The target was the bacterial ribonuclease VapC.

Target sequence: MRFLLDTNVVSHIGKPGADRNLRRWLTSVDEEQIRISVITVRELWYGSEKARVDRHAAANLIEARVSAILNAYKDRVLGIDDRVAVAWAGMLARSNKHVDDTGLAATAAVHGLVVVTRNTDHLRGRGVALLDPFRSPAAQTAPAI

Starting minibinder sequence: KKNEIMARILLDWAKGVLEKIKKEAESSGISLSEAMEKIVKLFDDENDQEFIEFNFEKGEGGELKKAVKEFLKQ

In silico complex, binder last:
Amino acid sequence: MRFLLDTNVVSHIGKPGADRNLRRWLTSVDEEQIRISVITVRELWYGSEKARVDRHAAANLIEARVSAILNAYKDRVLGIDDRVAVAWAGMLARSNKHVDDTGLAATAAVHGLVVVTRNTDHLRGRGVALLDPFRSPAAQTAPAI
Amino acid sequence: KKNEIMARILLDWAKGVLEKIKKEAESSGISLSEAMEKIVKLFDDENDQEFIEFNFEKGEGGELKKAVKEFLKQ
Repeated sequence: MRFLLDTNVVSHIGKPGADRNLRRWLTSVDEEQIRISVITVRELWYGSEKARVDRHAAANLIEARVSAILNAYKDRVLGIDDRVAVAWAGMLARSNKHVDDTGLAATAAVHGLVVVTRNTDHLRGRGVALLDPFRSPAAQTAPAI
Repeated sequence: KKNEIMARILLDWAKGVLEKIKKEAESSGISLSEAMEKIVKLFDDENDQEFIEFNFEKGEGGELKKAVKEFLKQ
């Protein structure tokens, strides 16, 4: 079984005070089971780039964190090919809410992954398996077709 | 066998933060301890809370301070 982490989950993994349930879930899976999307790469770097453009005092600290996070996943990033783009378009045509989260669902559908997210309601009805690692035990939702 | 991704991320980040602390101490002419307090406060600055909440959890500066202190003891 392989997992696609959403951006919020990836961000929490990189924090010193990571949630107890999240830590427990992480110890139950192998690193090789984990994937992230290029959408997550964009979102994390956007935060770093925005901080730099705005000349925020913490910009260099955020960059260091984003770099450390993404280095840990460098061989596990899934892109958006034509299959994912078609699945994504189909999902958006049925409901155009949560555009980037829907891109994660499309990626998961194409690659047969479980989406790991705190916000399972954002993706309910997209036809992909969901898991909330912040709940004890980690809650997995069967795909709603 | 054991998932070490969290530990690896935290170690790499702590190294990056330590380099920022050293650079701050050099540029400001203050001690490493004073530079550490200044840098750590950026994570909990109330005036930047909107930006910090997007990128950091409240109280994360305290956890980072502990991690950096432990690293410096070695």

All structures and effects on binding described here are computed predictions, and none has been tested by experiment.

The first design carried E60D, in a binder loop, and was computed to be neutral relative to the starting sequence. E60 had lain against target K15 and P16 and formed a salt bridge with R65, whereas the shorter aspartate reached only P16. Losing the salt bridge at no evident cost suggested that it contributed little, and the starting sequence remained the running best.

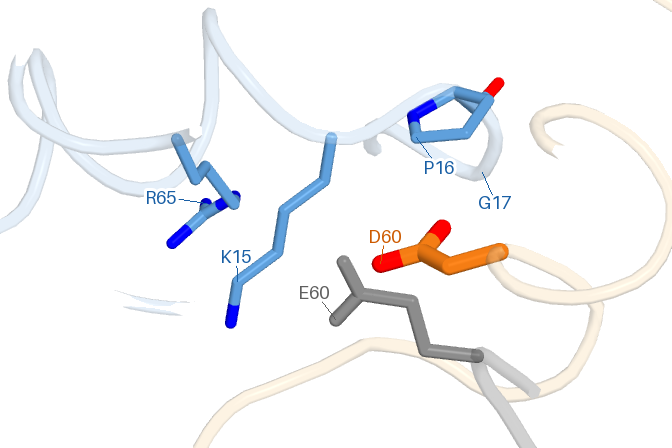
Binder mutation E60D, with the old side chain in gray, the new one in orange, and target K15, P16, G17 and R65 in blue. The close-ups each come from a single predicted structure, whose polar contacts are dashed; the text counts only contacts that most of the models share.

K20L, in binder helix 1, was computed to be favorable. The lysine had touched only target N60, while leucine kept that contact and added L61. A nonpolar side chain probably suited the target leucine better than a charged one, although a hydrogen bond from binder W13 to the L61 backbone was lost. This design became the running best.

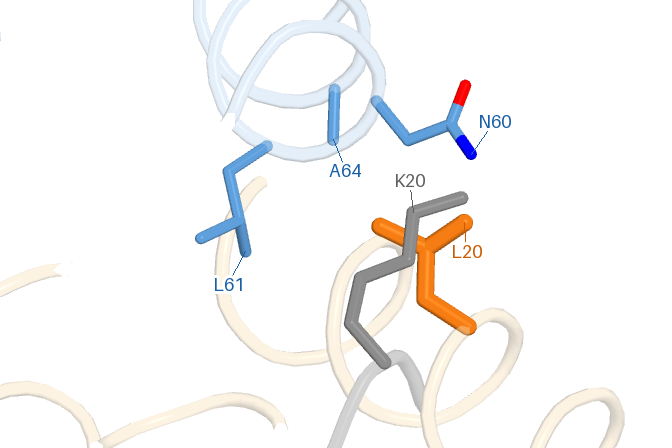
Binder mutation K20L beside target N60, L61 and A64.

Combining I9P in helix 1 with F51Y in helix 3 gave an unfavorable computed result. Binder I9 had nestled among target I13, G14, A68, I69 and A72, of which proline retained only A72. Y51 gave up target I62 but reached H56 and hydrogen-bonded to D54. Lost packing and proline's tendency to distort helices were plausible causes, though neither mutation was isolated. Both were discarded.

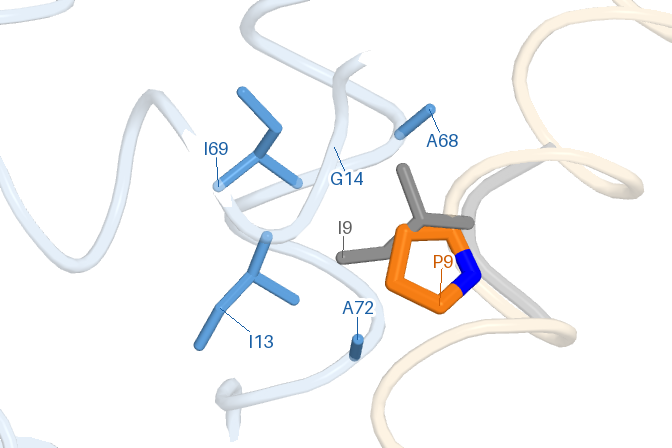
Binder mutation I9P among target I13, G14, A68, I69 and A72.

In helix 2, L42M made no appreciable computed difference. Methionine contacted target A57 and L61 just as leucine had, suggesting that either hydrophobic side chain could fill this space. The running best kept L42.

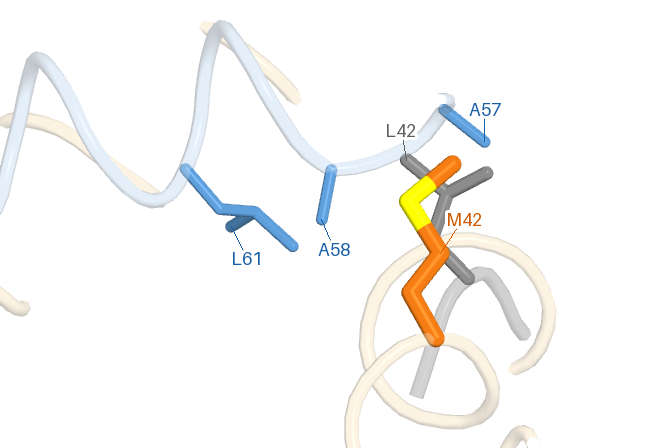
Binder mutation L42M with target A57, A58 and L61.

The helix 3 mutation F56Q was computed to be unfavorable and was not retained. The phenylalanine had rested against target L61, I62 and R65, but glutamine found no lasting partner, and the binder shifted on the target. A smaller, polar side chain apparently could not replace the ring on this largely hydrophobic surface.

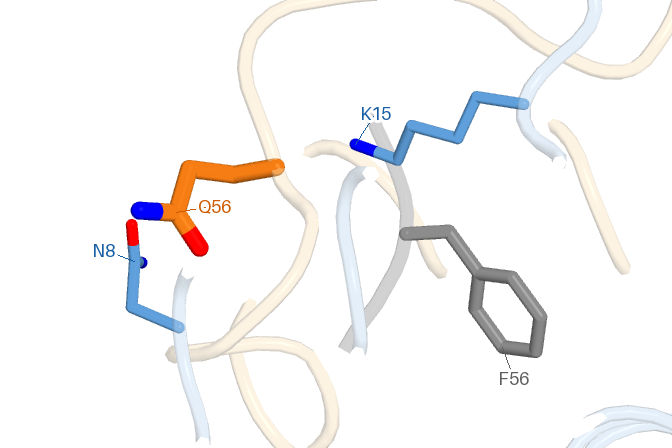
Binder mutation F56Q with target N8 and K15, the old binder superimposed on the new pose.

V17E, in helix 1, was computed to be strongly unfavorable. Valine had contacted target L61, and with glutamate the binder could no longer be placed reliably. No new contacts could therefore be read, but pressing a charge against a leucine was a likely cause. The running best was unchanged.

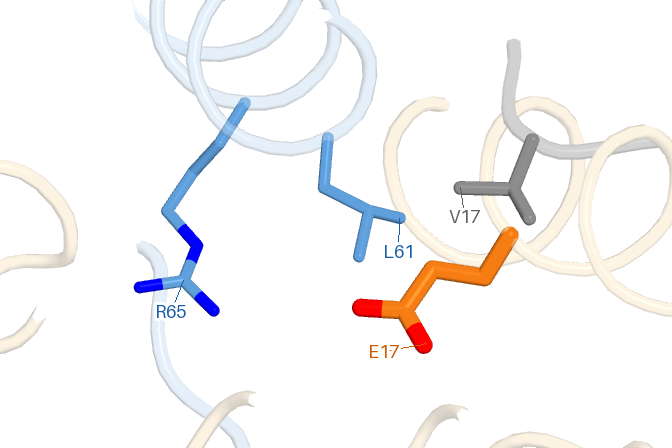
Binder mutation V17E near target L61 and R65.

A design pairing V17F with F51N was strongly unfavorable in the computation and was set aside. Binder V17 had touched target L61, and F51 had touched A51 and I62, but the variant had no dependable binding arrangement. Crowding at position 17, reduced hydrophobic surface at position 51, or both might have been responsible.

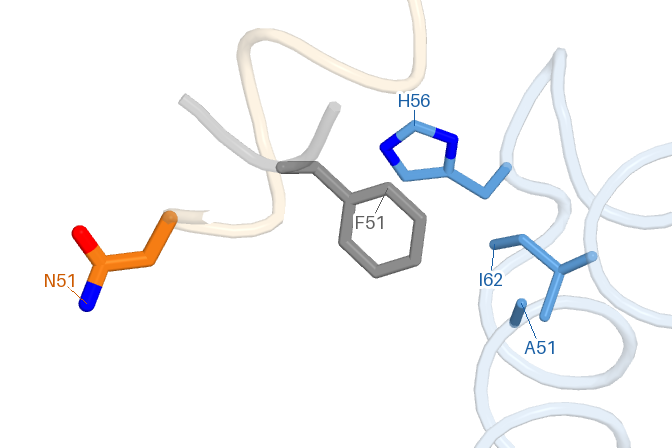
Binder mutation F51N with target A51, H56 and I62, the variant superimposed on the earlier design's pose.

K2N, in the binder's N-terminal loop, was computed to be neutral. A hydrogen bond between the backbones of binder K2 and target E31 gave way to a contact between asparagine and target D30. This peripheral position seemed to tolerate the exchange, and the mutation was not carried forward.

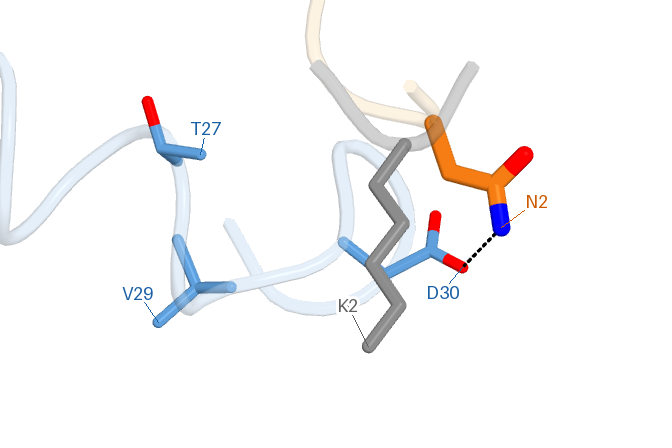
Binder mutation K2N near target T27, V29 and D30.

Lengthening an acidic side chain in helix 1 with D12E left the computed outcome essentially unchanged. Both residues lay against target A68, but only aspartate hydrogen-bonded to N71. That bond appeared dispensable, perhaps because water could satisfy the same polar groups. D12 stayed in the running best.

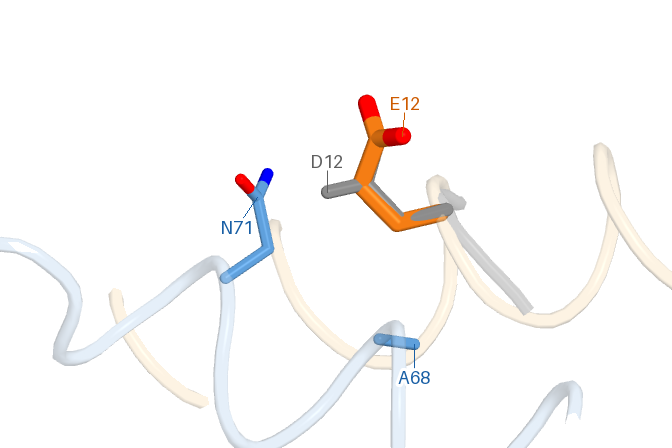
Binder mutation D12E beside target A68 and N71.

M6Q, near the start of helix 1, was computed to be favorable. Methionine had leaned on target R23 and L26, whereas glutamine contacted I13 and hydrogen-bonded to the backbones of I13 and K15. Its amide probably helped by engaging main-chain groups that methionine could not satisfy. Binder E57 also gained a hydrogen bond to the backbone of target G17. M6Q joined K20L in the running best.

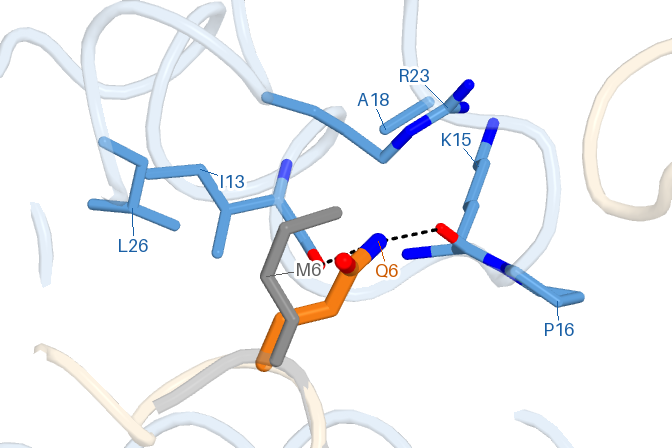
Binder mutation M6Q with target I13, K15, P16, A18, R23 and L26.

Together, L20V and F56Y were computed to be unfavorable. V20 preserved the contacts with target N60 and L61. Y56 still touched target R65 and formed a hydrogen bond to the L61 backbone, but no longer packed against L61 or I62. Binder E57 also lost its hold on target G17. The new bond may have been a poor trade for hydrophobic packing, although a cost from the smaller valine could not be excluded. Neither mutation was kept.

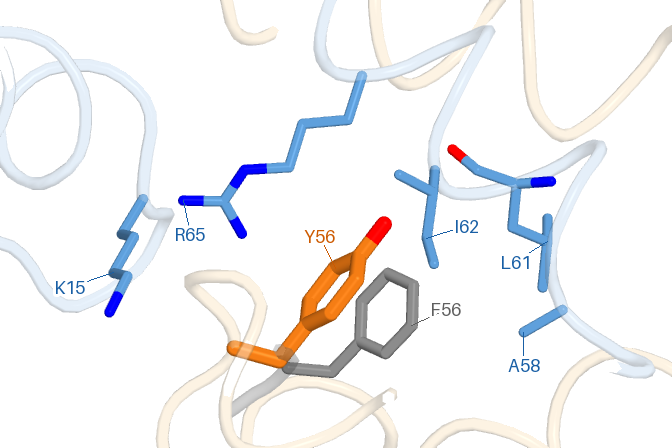
Binder mutation F56Y with target K15, A58, L61, I62 and R65.

F43Y, in the loop after helix 2, was computed to be strongly unfavorable and was rejected. Phenylalanine had sat against target L61, which tyrosine only grazed, and binder V17 lost its contact with L61 as well. The added hydroxyl probably fitted poorly within the nonpolar cluster around this leucine and disturbed its neighbors.

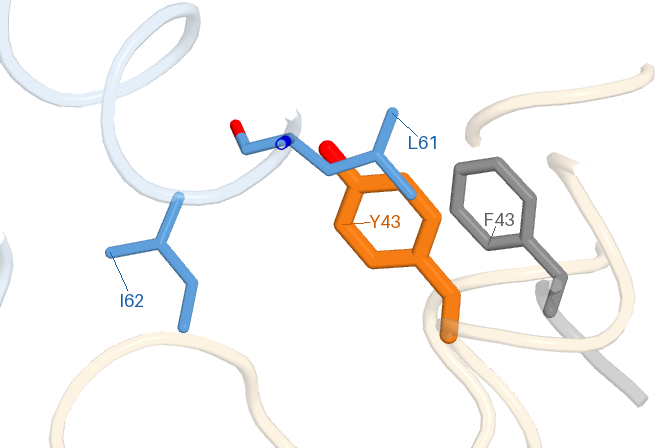
Binder mutation F43Y beside target L61 and I62.

For E57I, in helix 3, the computed effect was strongly unfavorable. Glutamate had contacted target K15 and G17 and hydrogen-bonded to the G17 backbone, while isoleucine touched only K15. Binder Q6 also lost its bond to the K15 backbone. Polar anchoring to this target loop thus seemed important in this design, and a hydrocarbon side chain could not supply it. E57 was retained.

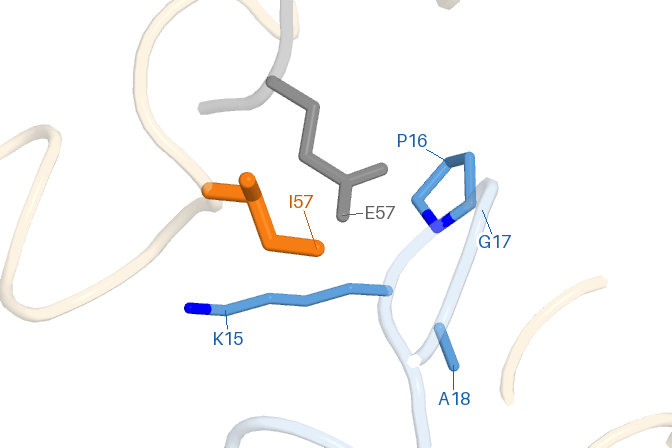
Binder mutation E57I along target K15, P16, G17 and A18.

The design with I5V in helix 1 and F51K in helix 3 was computed to be strongly unfavorable. V5 kept the contact with target Y73 and met E31 through a backbone hydrogen bond instead of packing. K51 made no persistent contact where phenylalanine had touched target A51, H56 and I62. Replacing the ring with a charge was the likelier cause, but the two effects were not separated, and both mutations were dropped.

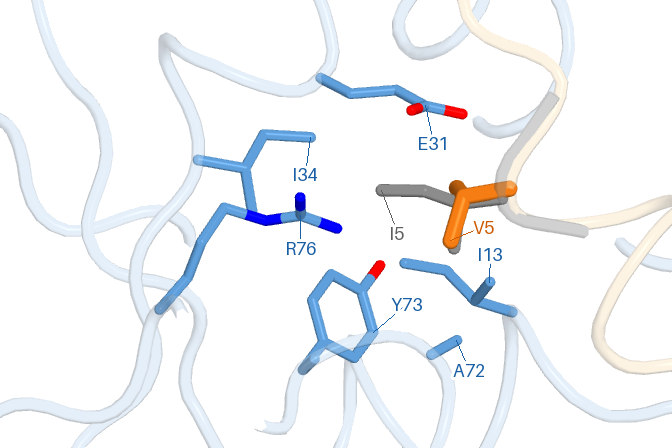
Binder mutation I5V with target I13, E31, I34, A72, Y73 and R76.

N55V, in helix 3, was computed to be favorable and entered the running best. Asparagine had touched target I62 and hydrogen-bonded through its backbone to R65, yet valine made no stable contact, so the local interactions did not explain the gain. The benefit may have been indirect: binder W13, I39 and N47 picked up target P16, L61 and G17, respectively, while contacts with target A51 and H56 were lost.

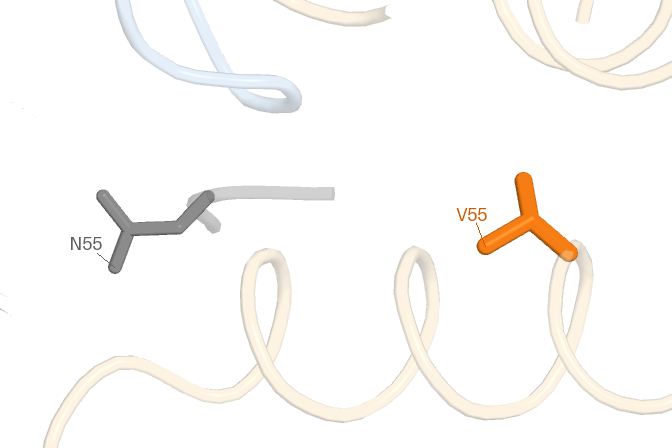
Binder mutation N55V, with the old binder superimposed on the new pose and no target residue near enough to show.

Introducing W13F in helix 1 together with I39L in helix 2 had a favorable computed effect. F13 kept tryptophan's contacts with target A64 and R65 but released P16, which binder D48 now touched. L39 only brushed target L61, where isoleucine had packed. The smaller ring may have fitted the target helix more easily, but neither mutation could be credited alone. Both were carried into the running best.

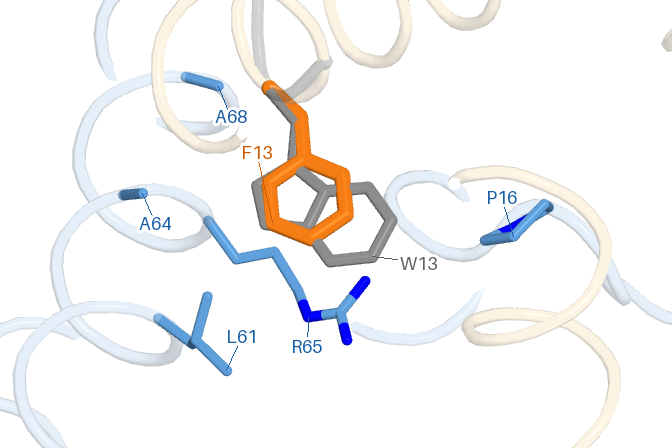
Binder mutation W13F with target P16, L61, A64, R65 and A68.

I9K, in helix 1, was computed to be strongly unfavorable. Isoleucine had occupied the patch formed by target G14, A68, I69 and A72, and with lysine no reliable complex emerged. Burying a charge there was probably costly. Like the earlier design containing proline, the result was consistent with a need for nonpolar bulk at this position, and I9 was kept.

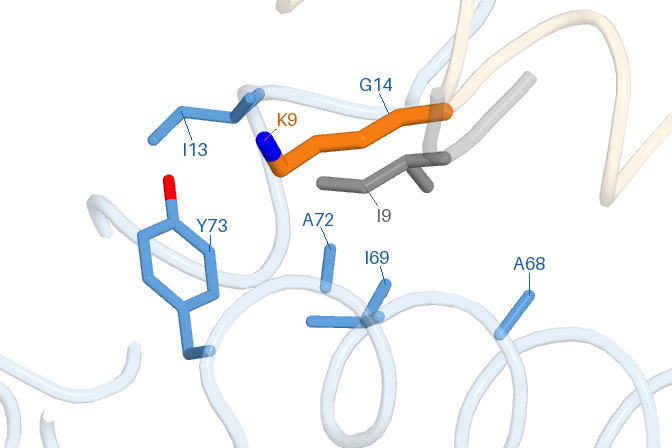
Binder mutation I9K among target I13, G14, A68, I69, A72 and Y73.

The computation found F13Y combined with L42G to be strongly unfavorable. Y13 contacted target A64 and R65 as phenylalanine had. By contrast, L42 had covered target A57, A58 and L61, whereas glycine merely skimmed H56, A57 and A58. Binder Q6 also lost its bond to the target K15 backbone. Glycine plausibly removed packing and loosened helix 2, though the tyrosine might have contributed. The running best did not change.

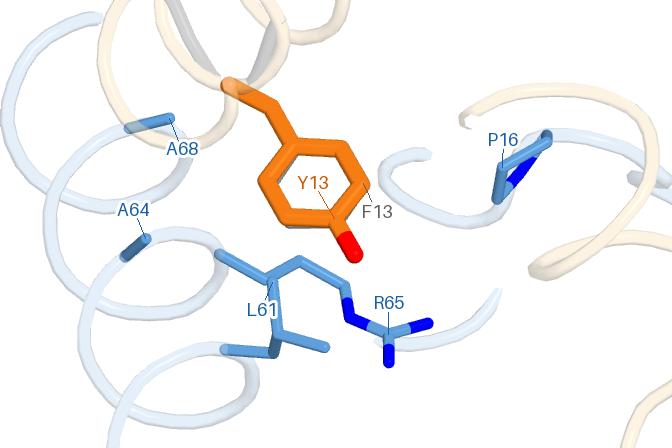
Binder mutation F13Y with target P16, L61, A64, R65 and A68.

N47Y, in helix 3, was computed to be neutral and was not adopted. Asparagine and tyrosine each contacted only target G17, so the larger ring apparently found no additional surface to use.

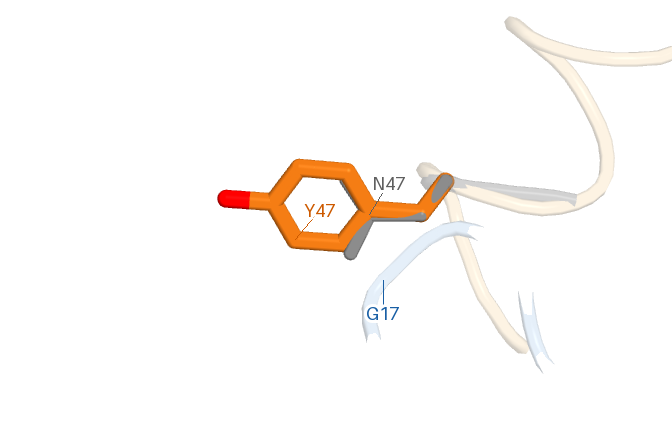
Binder mutation N47Y beside target G17.

The best design overall carried M6Q, W13F, K20L, I39L and N55V. It was computed to be far more favorable than the starting binder, and its interface was predicted with confidence.

Final sequence: KKNEIQARILLDFAKGVLELIKKEAESSGISLSEAMEKLVKLFDDENDQEFIEFVFEKGEGGELKKAVKEFLKQ

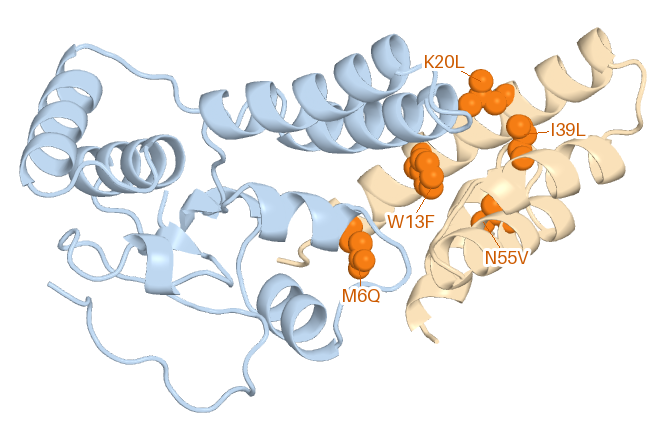
The whole final complex, with the target in pale blue, the binder in pale orange and the side chains that differ from the start as orange spheres.

Taken together, the predictions favored a binder that covered the exposed face of the target helix running from N60 to Y73 with nonpolar side chains. Binder I9 filled the patch at target G14, A68, I69 and A72, while F13 lay against A64 and R65. Binder V17, L20, L42 and F43 surrounded target L61. Within that cluster, leucine was preferred to lysine at position 20, methionine was tolerated at 42, and phenylalanine was much preferred to tyrosine at 43.

Polar side chains were favored where they could reach the backbone of the target's I13 to G17 segment, most clearly glutamine at binder position 6. In helix 3, the predictions preferred valine to asparagine at 55, phenylalanine to glutamine at 56 and glutamate to isoleucine at 57, although none of these residues held a steady target contact in the final model. Binder N3, E4, I5 and R8 gathered around target E31, and binder D48 formed a salt bridge with target R65, but their individual contributions were not isolated. The substitutions tried at binder positions 2, 12, 47 and 60 mattered little.

The predictions argued most clearly against charge at binder positions 9 and 17, a hydroxyl on the ring at 43, and a nonpolar replacement for E57. With less certainty, because these changes came paired with others, they also disfavored proline at 9, glycine at 42, tyrosine at 56, and polar or charged replacements for F51.